# Mutating a Helical Minibinder Against a DtxR-Type Domain Protein

The target was an HTH dtxR-type domain-containing protein from unclassified Bacillota, possibly a single domain of it: MKYQESSEMYIKTIYMLEKDHGHVHITDLSRVLNVTKPSVTKATELLKNRGLLDKEGYGPVKLTEEGRIMAEQIMNRHEIIAKCLRKTLNLSEEEVEENACRMEHIVTDAMVDAMAEILKCDEGDGNE

The starting design was a minibinder of 65 residues: SPEEEERIFYLRVLAGIVLYKLARMKGYSHEEAIKLIRKYFKEAKKKGVKGADKQLEVVEEVVNQ

Folding the sequences together gives this model.
């Protein structure tokens, strides 16, 4: 669904910016995501109401524990897809990252689980 | 947009091709890998993924070369 993809993009972006800069402001999200500040304000308010981030007034936004868990799950999906692309298509590092970023929001959970299961046997992970 | 729909179509085809290649690397026969791909796209169609039948056709055309 379209709103789920938007939520995932915001959560992932906040997670990445927190790691890079420590504090994430509405203006940072507007710039990075190339969306208007009112749109960012609406989206972050919805995410706050869902318990995924905190924000107070015009101060910075910060992921809650649940928001960080969600971000880490999205990052895990990204890594699984990126590994699959590297193993199968011989893409440049730039193309792997670009495609994995796009696919992580489009590929179903069932498909990512299938990829992860097959990767366990790649490179001699048979002992698991 | 038509451009975004085309990108989504292509990315789903790419995912199918990747799953096929991974299955073959794990030792699945061509037939077994194809059955796996068909299962995934049938499930996607049941969940409302638009164009899943056509995406599967393209995946099969690519991997049957």
């Amino acid at each position: 669904m379209k709103y789920q993809e938007s939520s995932e993009m915001y959560i992932k972006t906040i997670y990445m910016l927190e790691k890079d800069h420590g504090h994430v402001h509405i203006t940072d999200l507007s710039r990075v995501l190339n969306v208007t500040k009112p749109s960012v304000t609406k989206a972050t308010e919805l995410l706050k109401n869902r318990g995924l981030l905190d924000k107070e007034g015009y101060g910075p936004v910060k992921l809650t524990e649940e928001g960080r868990i969600m971000a880490e799950q999205i990052m895990n999906r990204h890594e699984i897809i990126a590994k699959c692309l590297r193993k199968t298509l011989n893409l440049s590092e730039e193309e792997v990252e670009e495609n994995a970023c796009r696919m992580e929001h489009i590929v179903t959970d069932a498909m990512v689980d299938a990829m992860a299961e097959i990767l366990k046997c790649d490179e001699g992970d048979g002992n698991e | 947009s038509p451009e975004e729909e085309e990108r989504i179509f292509y990315l789903r085809v790419l995912a199918g091709i990747v799953l096929y290649k991974l299955a073959r690397m794990k030792g699945y026969s061509h037939e077994e890998a194809i059955k796996l791909i068909r299962k995934y796209f049938k499930e996607a169609k049941k969940k409302g993924v638009k164009g899943a039948d056509k995406q599967l056709e393209v995946v099969e055309e690519v991997v049957n070369q």

The site was a largely helical, hydrophobic surface running from the target's Arg102, Met103 and Ile106, past Met111, to Ile118, with Cys84, Thr88 and Leu89 along one side. The binder laid its first helix along this surface, and its second helix reached Met111. Below, residues numbered above 65 belong to the target, and the rest to the binder unless stated otherwise.

All structures and outcomes here were computed, and none was measured in a laboratory. Each variant was built on the best design so far, called the reference, and compared with it.

## 1. L11Q/R12A/A23G

In the first helix, Leu11 lay against the target's Arg102, Met103 and Ile106, Arg12 rested on Ile106, and Ala23 grazed Ile118. With all three replaced, the prediction was essentially unchanged, and the starting design remained the reference.

Gln11 left Met103 but formed a hydrogen bond to Asn99, while Leu14 picked up Met103. Ala12 only brushed Ile106, and Gly23 still grazed Ile118. Gains and losses may have cancelled.

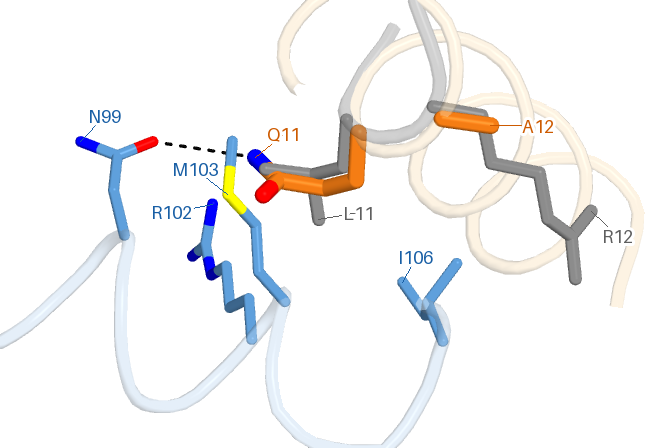
L11Q and R12A beside the target's Asn99, Arg102, Met103 and Ile106, with old side chains gray, new ones orange and target residues blue. These views use one predicted model apiece and draw its polar contacts as dashes; the description keeps to bonds found in a majority of the models.

## 2. L14F

Leu14, in the first helix, touched the target's Leu89. Phenylalanine here left the modelled interaction about as strong as before, and the mutation was not kept.

The ring reached Leu85 and Met103 as well as Leu89. Elsewhere, Leu22 gained Leu119 and Met25 gained Thr88, but Lys26 lost Cys121. There was evidently room for a larger hydrophobic group, though filling it brought no clear benefit.

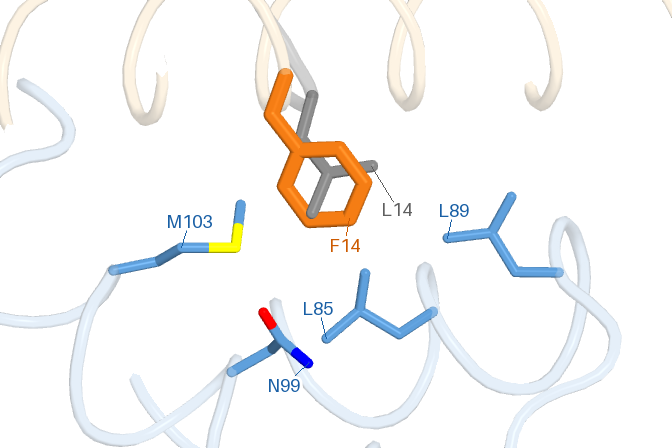
L14F with the target's Leu85, Leu89, Asn99 and Met103.

## 3. R12N

Arg12 leaned on Ile106, in a loop of the target. The asparagine variant came out ahead in the prediction and became the reference.

Asn12 made only light contact with Ile106 and Val107, while Leu14 gained Met103 and Tyr40 gained Ala114. A shorter, neutral side chain may have let the binder settle more favorably. Shortening alone was not clearly the reason, since the variant containing Ala12 had shown no gain.

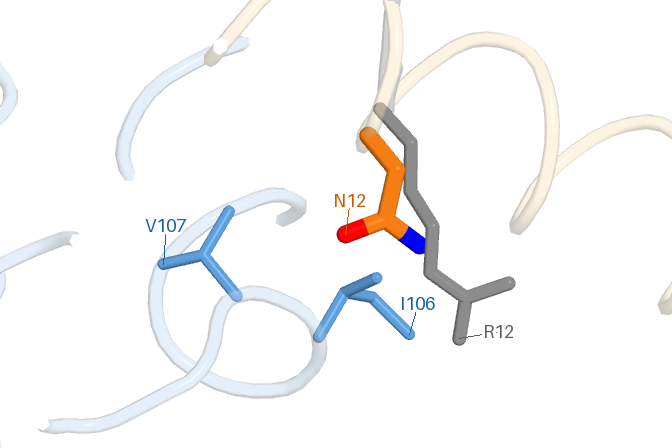
R12N next to the target's Ile106 and Val107.

## 4. M25L/Y40A/F41Y

Met25, late in the first helix, contacted the target's Lys87 and Thr88. In the second helix, Tyr40 covered Ala110, Met111 and Ala114, and Phe41 met Met111. The modelled interface improved, and all three mutations were carried forward.

Leu25 kept Thr88, Tyr41 kept Met111, and Ala40 merely skimmed the surface that tyrosine had covered. Asn12 now formed hydrogen bonds to the backbone of Ile106 and Thr108, although Lys26 came near the similarly charged Lys87. Removing bulk at position 40 may have helped Asn12 reach the loop, but no mutation could be credited alone.

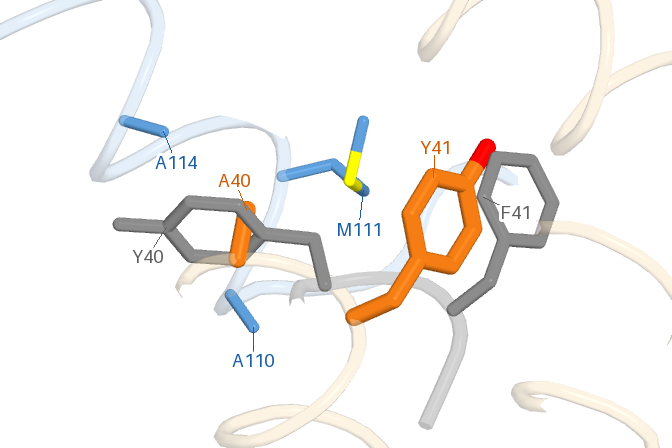
Y40A and F41Y with the target's Ala110, Met111 and Ala114.

## 5. L36Y

Leu36, in the second helix, rested against the target's Ile118. Tyrosine made no appreciable difference to predicted binding, so the reference stood.

Tyr36 contacted Ala114 and Ile118 and formed hydrogen bonds to Glu117 and the backbone of Ala114. Lys26 was also no longer near Lys87. These apparent gains did not explain the flat result, though exposed hydrogen bonds often add little because they replace bonds to water.

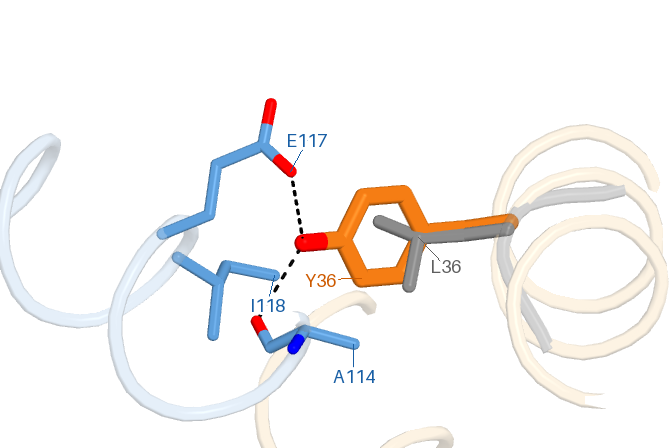
L36Y with the target's Ala114, Glu117 and Ile118.

## 6. N12Y/V18I/L25K

Asn12 was hydrogen-bonded to the target's loop backbone, Val18 sat among Cys84, Thr88, Leu89 and Met115, and Leu25 touched Thr88. This variant was predicted to bind far worse and was discarded.

No reliable bound structure emerged. Tyrosine could hardly have reproduced the asparagine's hydrogen-bonding geometry, isoleucine may have crowded its neighbors, and lysine added positive charge near Lys87. Any of these could have contributed.

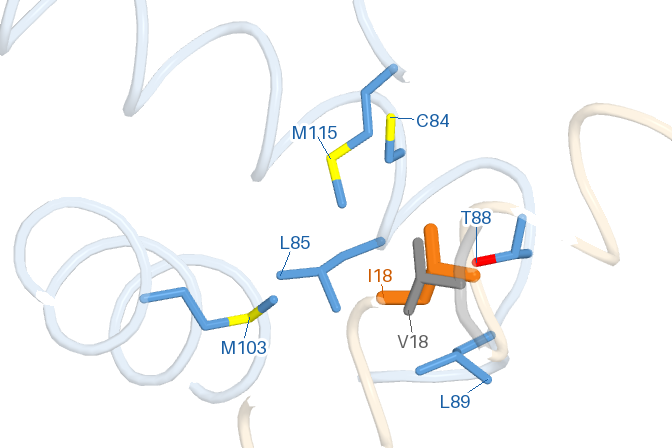
V18I among the target's Cys84, Leu85, Thr88, Leu89, Met103 and Met115.

## 7. L22Q/L25R/A44E

Leu22 nestled among the target's Lys87, Thr88, Ile118 and Leu119, with Leu25 beside it on Thr88. Ala44, in the second helix, lightly touched Thr108 and Ala110. The modelled interface deteriorated sharply, and the reference was retained.

The binder could no longer be placed with confidence. A polar amide in the greasy pocket at position 22 was a plausible cause, but so were arginine near Lys87 and glutamate near the target's Asp109.

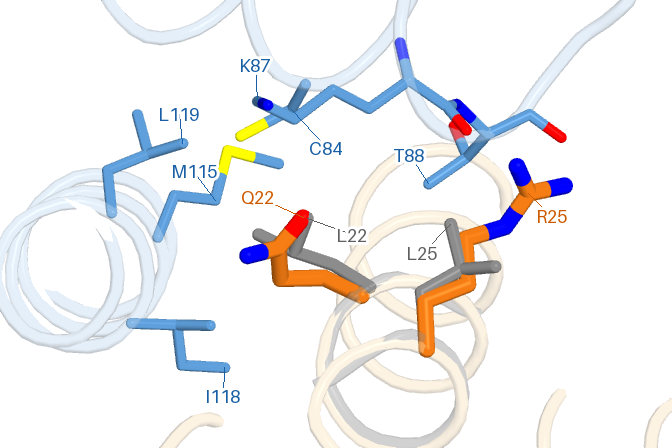
L22Q and L25R, laid onto the earlier design's pose, with the target's Cys84, Lys87, Thr88, Met115, Ile118 and Leu119.

## 8. E4R/L22M/E43D

Glu4, early in the first helix, had no consistent partner on the target. Leu22 occupied the pocket between Thr88 and Ile118, and Glu43, in the second helix, grazed Ala110. Here the modelled interaction got stronger, making this variant the new reference.

Met22 kept the leucine's partners and added Cys84. Lys26 was clear of Lys87, lay against Cys121 and formed a hydrogen bond to its backbone. Arg4 only brushed the target's Glu5, and Asp43 still grazed Ala110. Flexible, hydrophobic methionine may have fitted the pocket better, although its effect was not isolated.

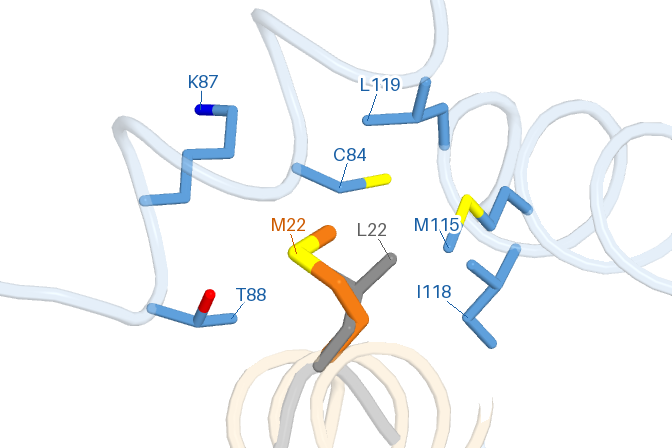
L22M with the target's Cys84, Lys87, Thr88, Met115, Ile118 and Leu119.

## 9. I8H/L19F/A23L

Along the first helix, Ile8 touched the target's Ile106, Leu19 lay against Met111, Ala114, Met115 and Ile118, and Ala23 just reached Ile118. The variant fell behind in the prediction and was dropped.

His8 and Phe19 kept their predecessors' partners, and Leu23 made fuller contact with Ile118, but Ala15 lost Met111. Extra bulk at positions 19 and 23 may have lifted the helix, or the more polar histidine may have suited Ile106 poorly.

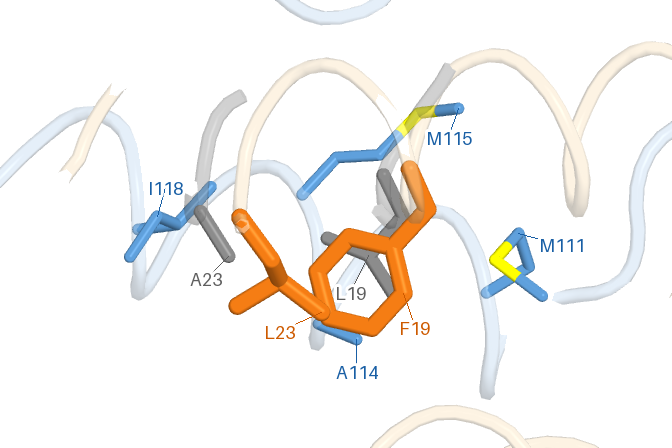
L19F and A23L with the target's Met111, Ala114, Met115 and Ile118.

## 10. A23E

Ala23 made only glancing contact with the target's Ile118. With glutamate in its place, predicted binding was far worse, and alanine stayed.

The prediction yielded no dependable arrangement of the complex. Glycine had been tolerated here and leucine had appeared in a weaker variant, which suggested a confined, nonpolar space ill suited to a carboxylate. A light contact did not mean a position was free to change.

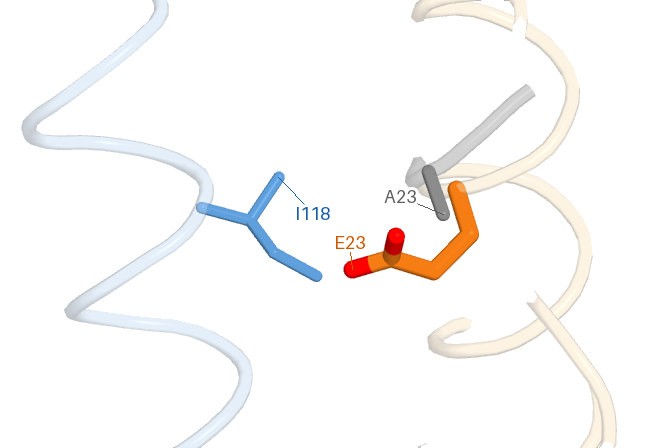
A23E beside the target's Ile118.

## 11. Y41K

Tyr41, in the second helix, lay against the target's Met111. Substituting lysine weakened the modelled interaction, so the reference was unchanged.

Lys41 still touched Met111, while Leu36 gained contact with Ile118 and Met22 lost Leu119. A flexible, charged chain probably covered the methionine less well than a ring, since aromatic faces pair favorably with methionine sulfur.

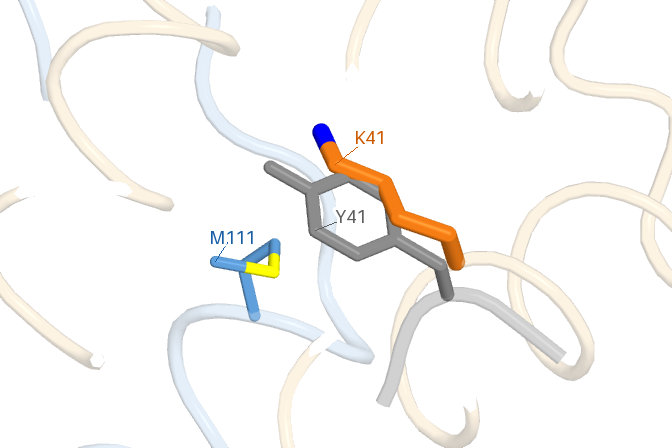
Y41K beside the target's Met111.

## 12. Y41L

The same Tyr41, the partner of the target's Met111, was next changed to leucine. This variant was predicted to bind worse and was set aside.

Leu41 retained Met111, and Ala40 gained contact with it, so no lost partner explained the decline. With both lysine and leucine falling short, hydrophobicity alone seemed insufficient, and the size or flat shape of the ring probably mattered.

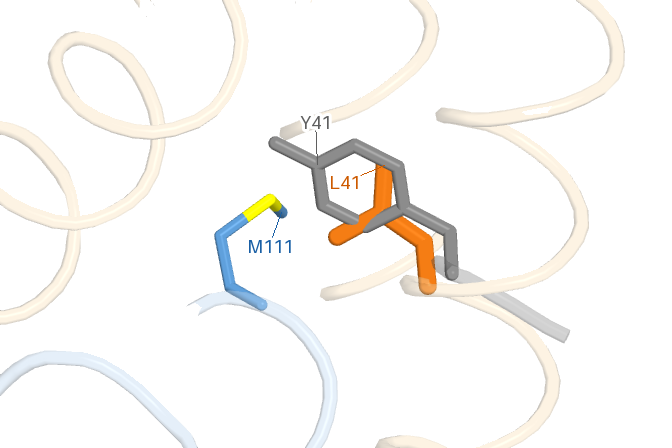
Y41L beside the target's Met111.

## 13. I8L/K21N/V49L

Ile8 contacted the target's Ile106, Lys21 stretched across Thr88 and Leu89, and Val49, in a binder loop, touched Thr108. The variant came out far behind in the prediction, and none of its mutations was kept.

No trustworthy binding mode was found. Asparagine lacks the long aliphatic stem that lysine had laid on the target, and it favors helices less. The two leucines also changed the branching at their contacts, so the cause remained unresolved.

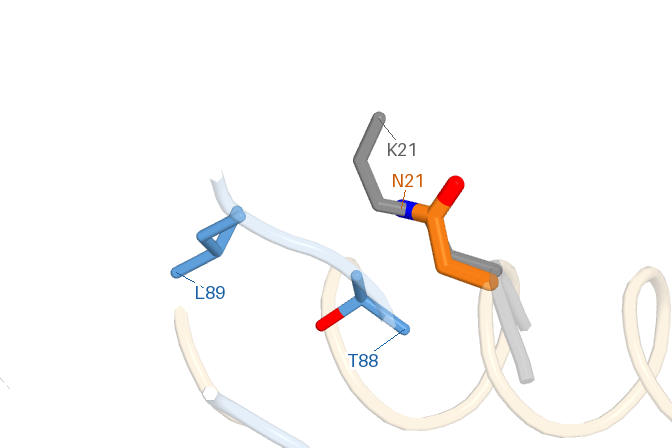
K21N, laid onto the earlier design's pose, with the target's Thr88 and Leu89.

## 14. L19E

Leu19 sat mid-interface against the target's Met111, Ala114, Met115 and Ile118. Glutamate made the modelled interaction much weaker, and leucine was retained.

The binder had no well-defined placement. These nonpolar neighbors offered a carboxylate nothing to replace its surrounding water, so the cost of burying a charge was the likely reason.

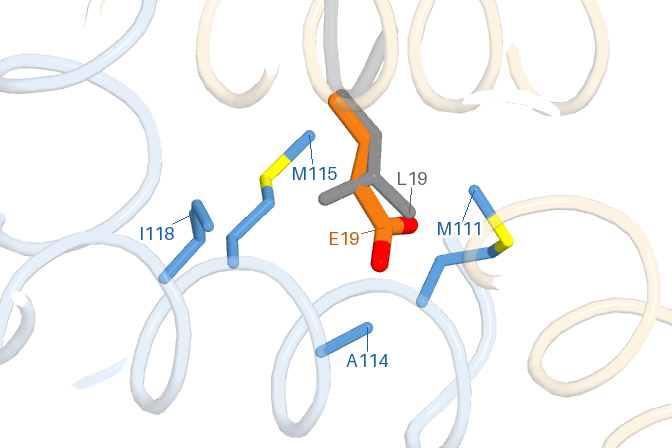
L19E, laid onto the earlier design's pose, with the target's Met111, Ala114, Met115 and Ile118.

## 15. L11F/V18L/L36W

Leu11 touched the target's Arg102 and Ile106, Val18 contacted Cys84, Thr88 and Met115, and Leu36 only grazed Ile118. After all three were enlarged, the variant came out level with the reference in the prediction and did not replace it.

Phe11 added Met103, and Trp36 spread over Glu117, Ile118 and Cys121. Leu18 kept Met115 but traded its other partners for Leu85 and Leu89. Ala40 gained Met111, whereas Leu19 lost Met111 and Met115. The new contacts may have been offset by a looser center.

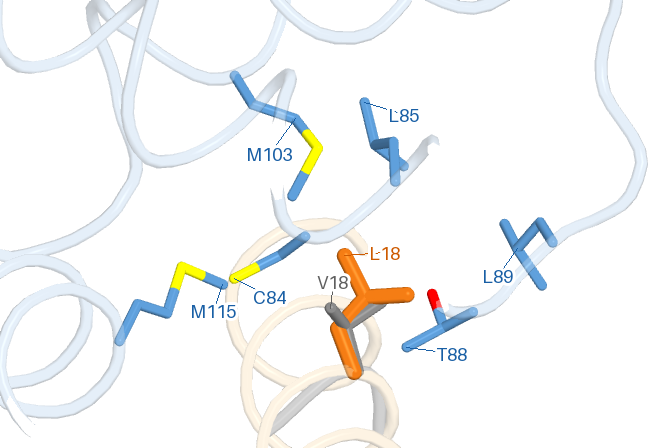
V18L among the target's Cys84, Leu85, Thr88, Leu89, Met103 and Met115.

## 16. M22S/K26R/Y28H

Met22 filled the pocket lined by the target's Cys84, Lys87, Thr88, Ile118 and Leu119. Lys26 contacted Ile118, Leu119 and Cys121, with a hydrogen bond to the last one's backbone, and Tyr28, in the following loop, rested on Ile118. The modelled interface deteriorated, and the variant was not adopted.

Ser22 and His28 made only faint contacts, and Arg26 lost both Leu119 and the hydrogen bond. Together these changes probably loosened the hold around Ile118.

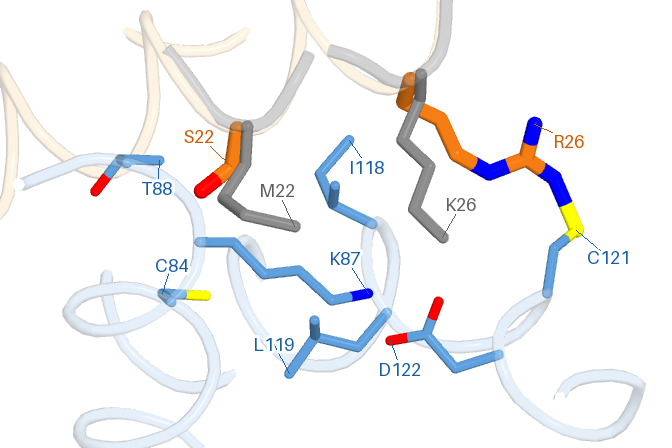
M22S and K26R with the target's Cys84, Lys87, Thr88, Ile118, Leu119, Cys121 and Asp122.

## 17. L19R

Leu19, lying against the target's Met111, Ala114, Met115 and Ile118, was changed to arginine. Predicted binding fell steeply, and the reference held.

No credible complex was obtained, despite the target's Asp109 and Asp113 lying on the same stretch of helix. Since glutamate had also failed here, the patch appeared to reject charge of either sign.

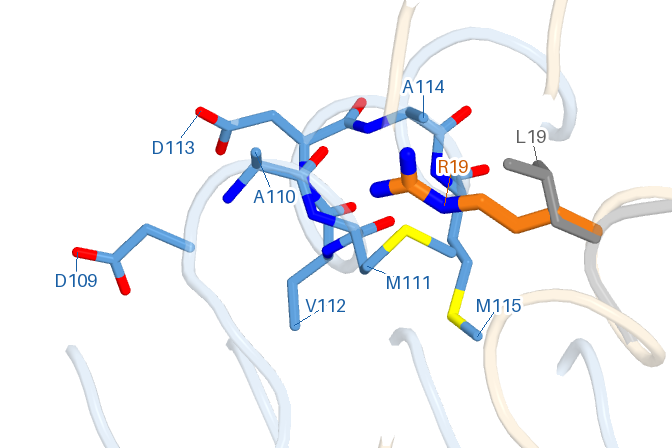
L19R, laid onto the earlier design's pose, with the target's residues from Asp109 to Met115, including Met111 and Ala114.

## What the target wanted from a binder

The best design was variant 8, which carried E4R/R12N/L22M/M25L/Y40A/F41Y/E43D. It had a confidently modelled interface and was predicted to bind far better than the starting design.

Its sequence was: SPEREERIFYLNVLAGIVLYKMARLKGYSHEEAIKLIRKAYKDAKKKGVKGADKQLEVVEEVVNQ

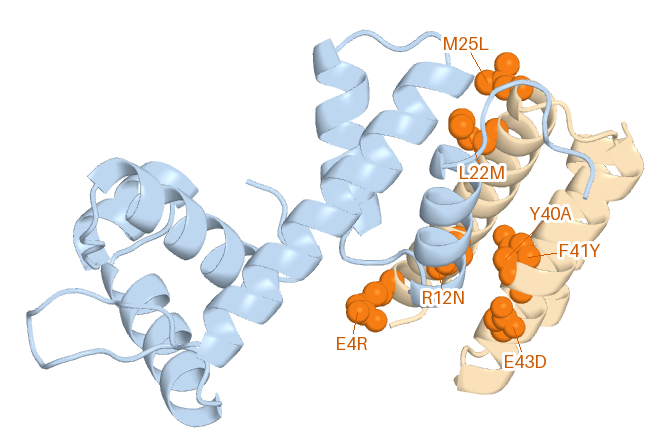
The whole final complex, with the target pale blue, the binder pale orange and side chains that differ from the start as orange spheres.

The predictions favored a hydrophobic stripe along the binder's first helix. Ile8, Leu11 and Leu14 covered the target's Ile106 and Met103, while Ala15, Val18, Leu19 and Met22 met the surface formed by Cys84, Thr88, Met111, Met115 and Ile118. Position 19 did best with leucine, position 22 with a long nonpolar side chain, and position 23 with a small, uncharged one. Position 41 favored an aromatic ring against Met111.

Polar groups were favored where they could reach the target's backbone, with Asn12 at Ile106 and Thr108, and Lys26 at Cys121. Lys21, Leu25, Tyr28 and Val49 completed the rim, though their separate contributions were not tested.

The clearest things to avoid in the predictions were charge at position 19, glutamate at 23 and loss of the ring at 41. Polar residues at 22 and positive ones at 25 were also suspect, but appeared only alongside other mutations. Larger side chains at 11, 14, 18 and 36 could be accommodated, yet brought no predicted gain.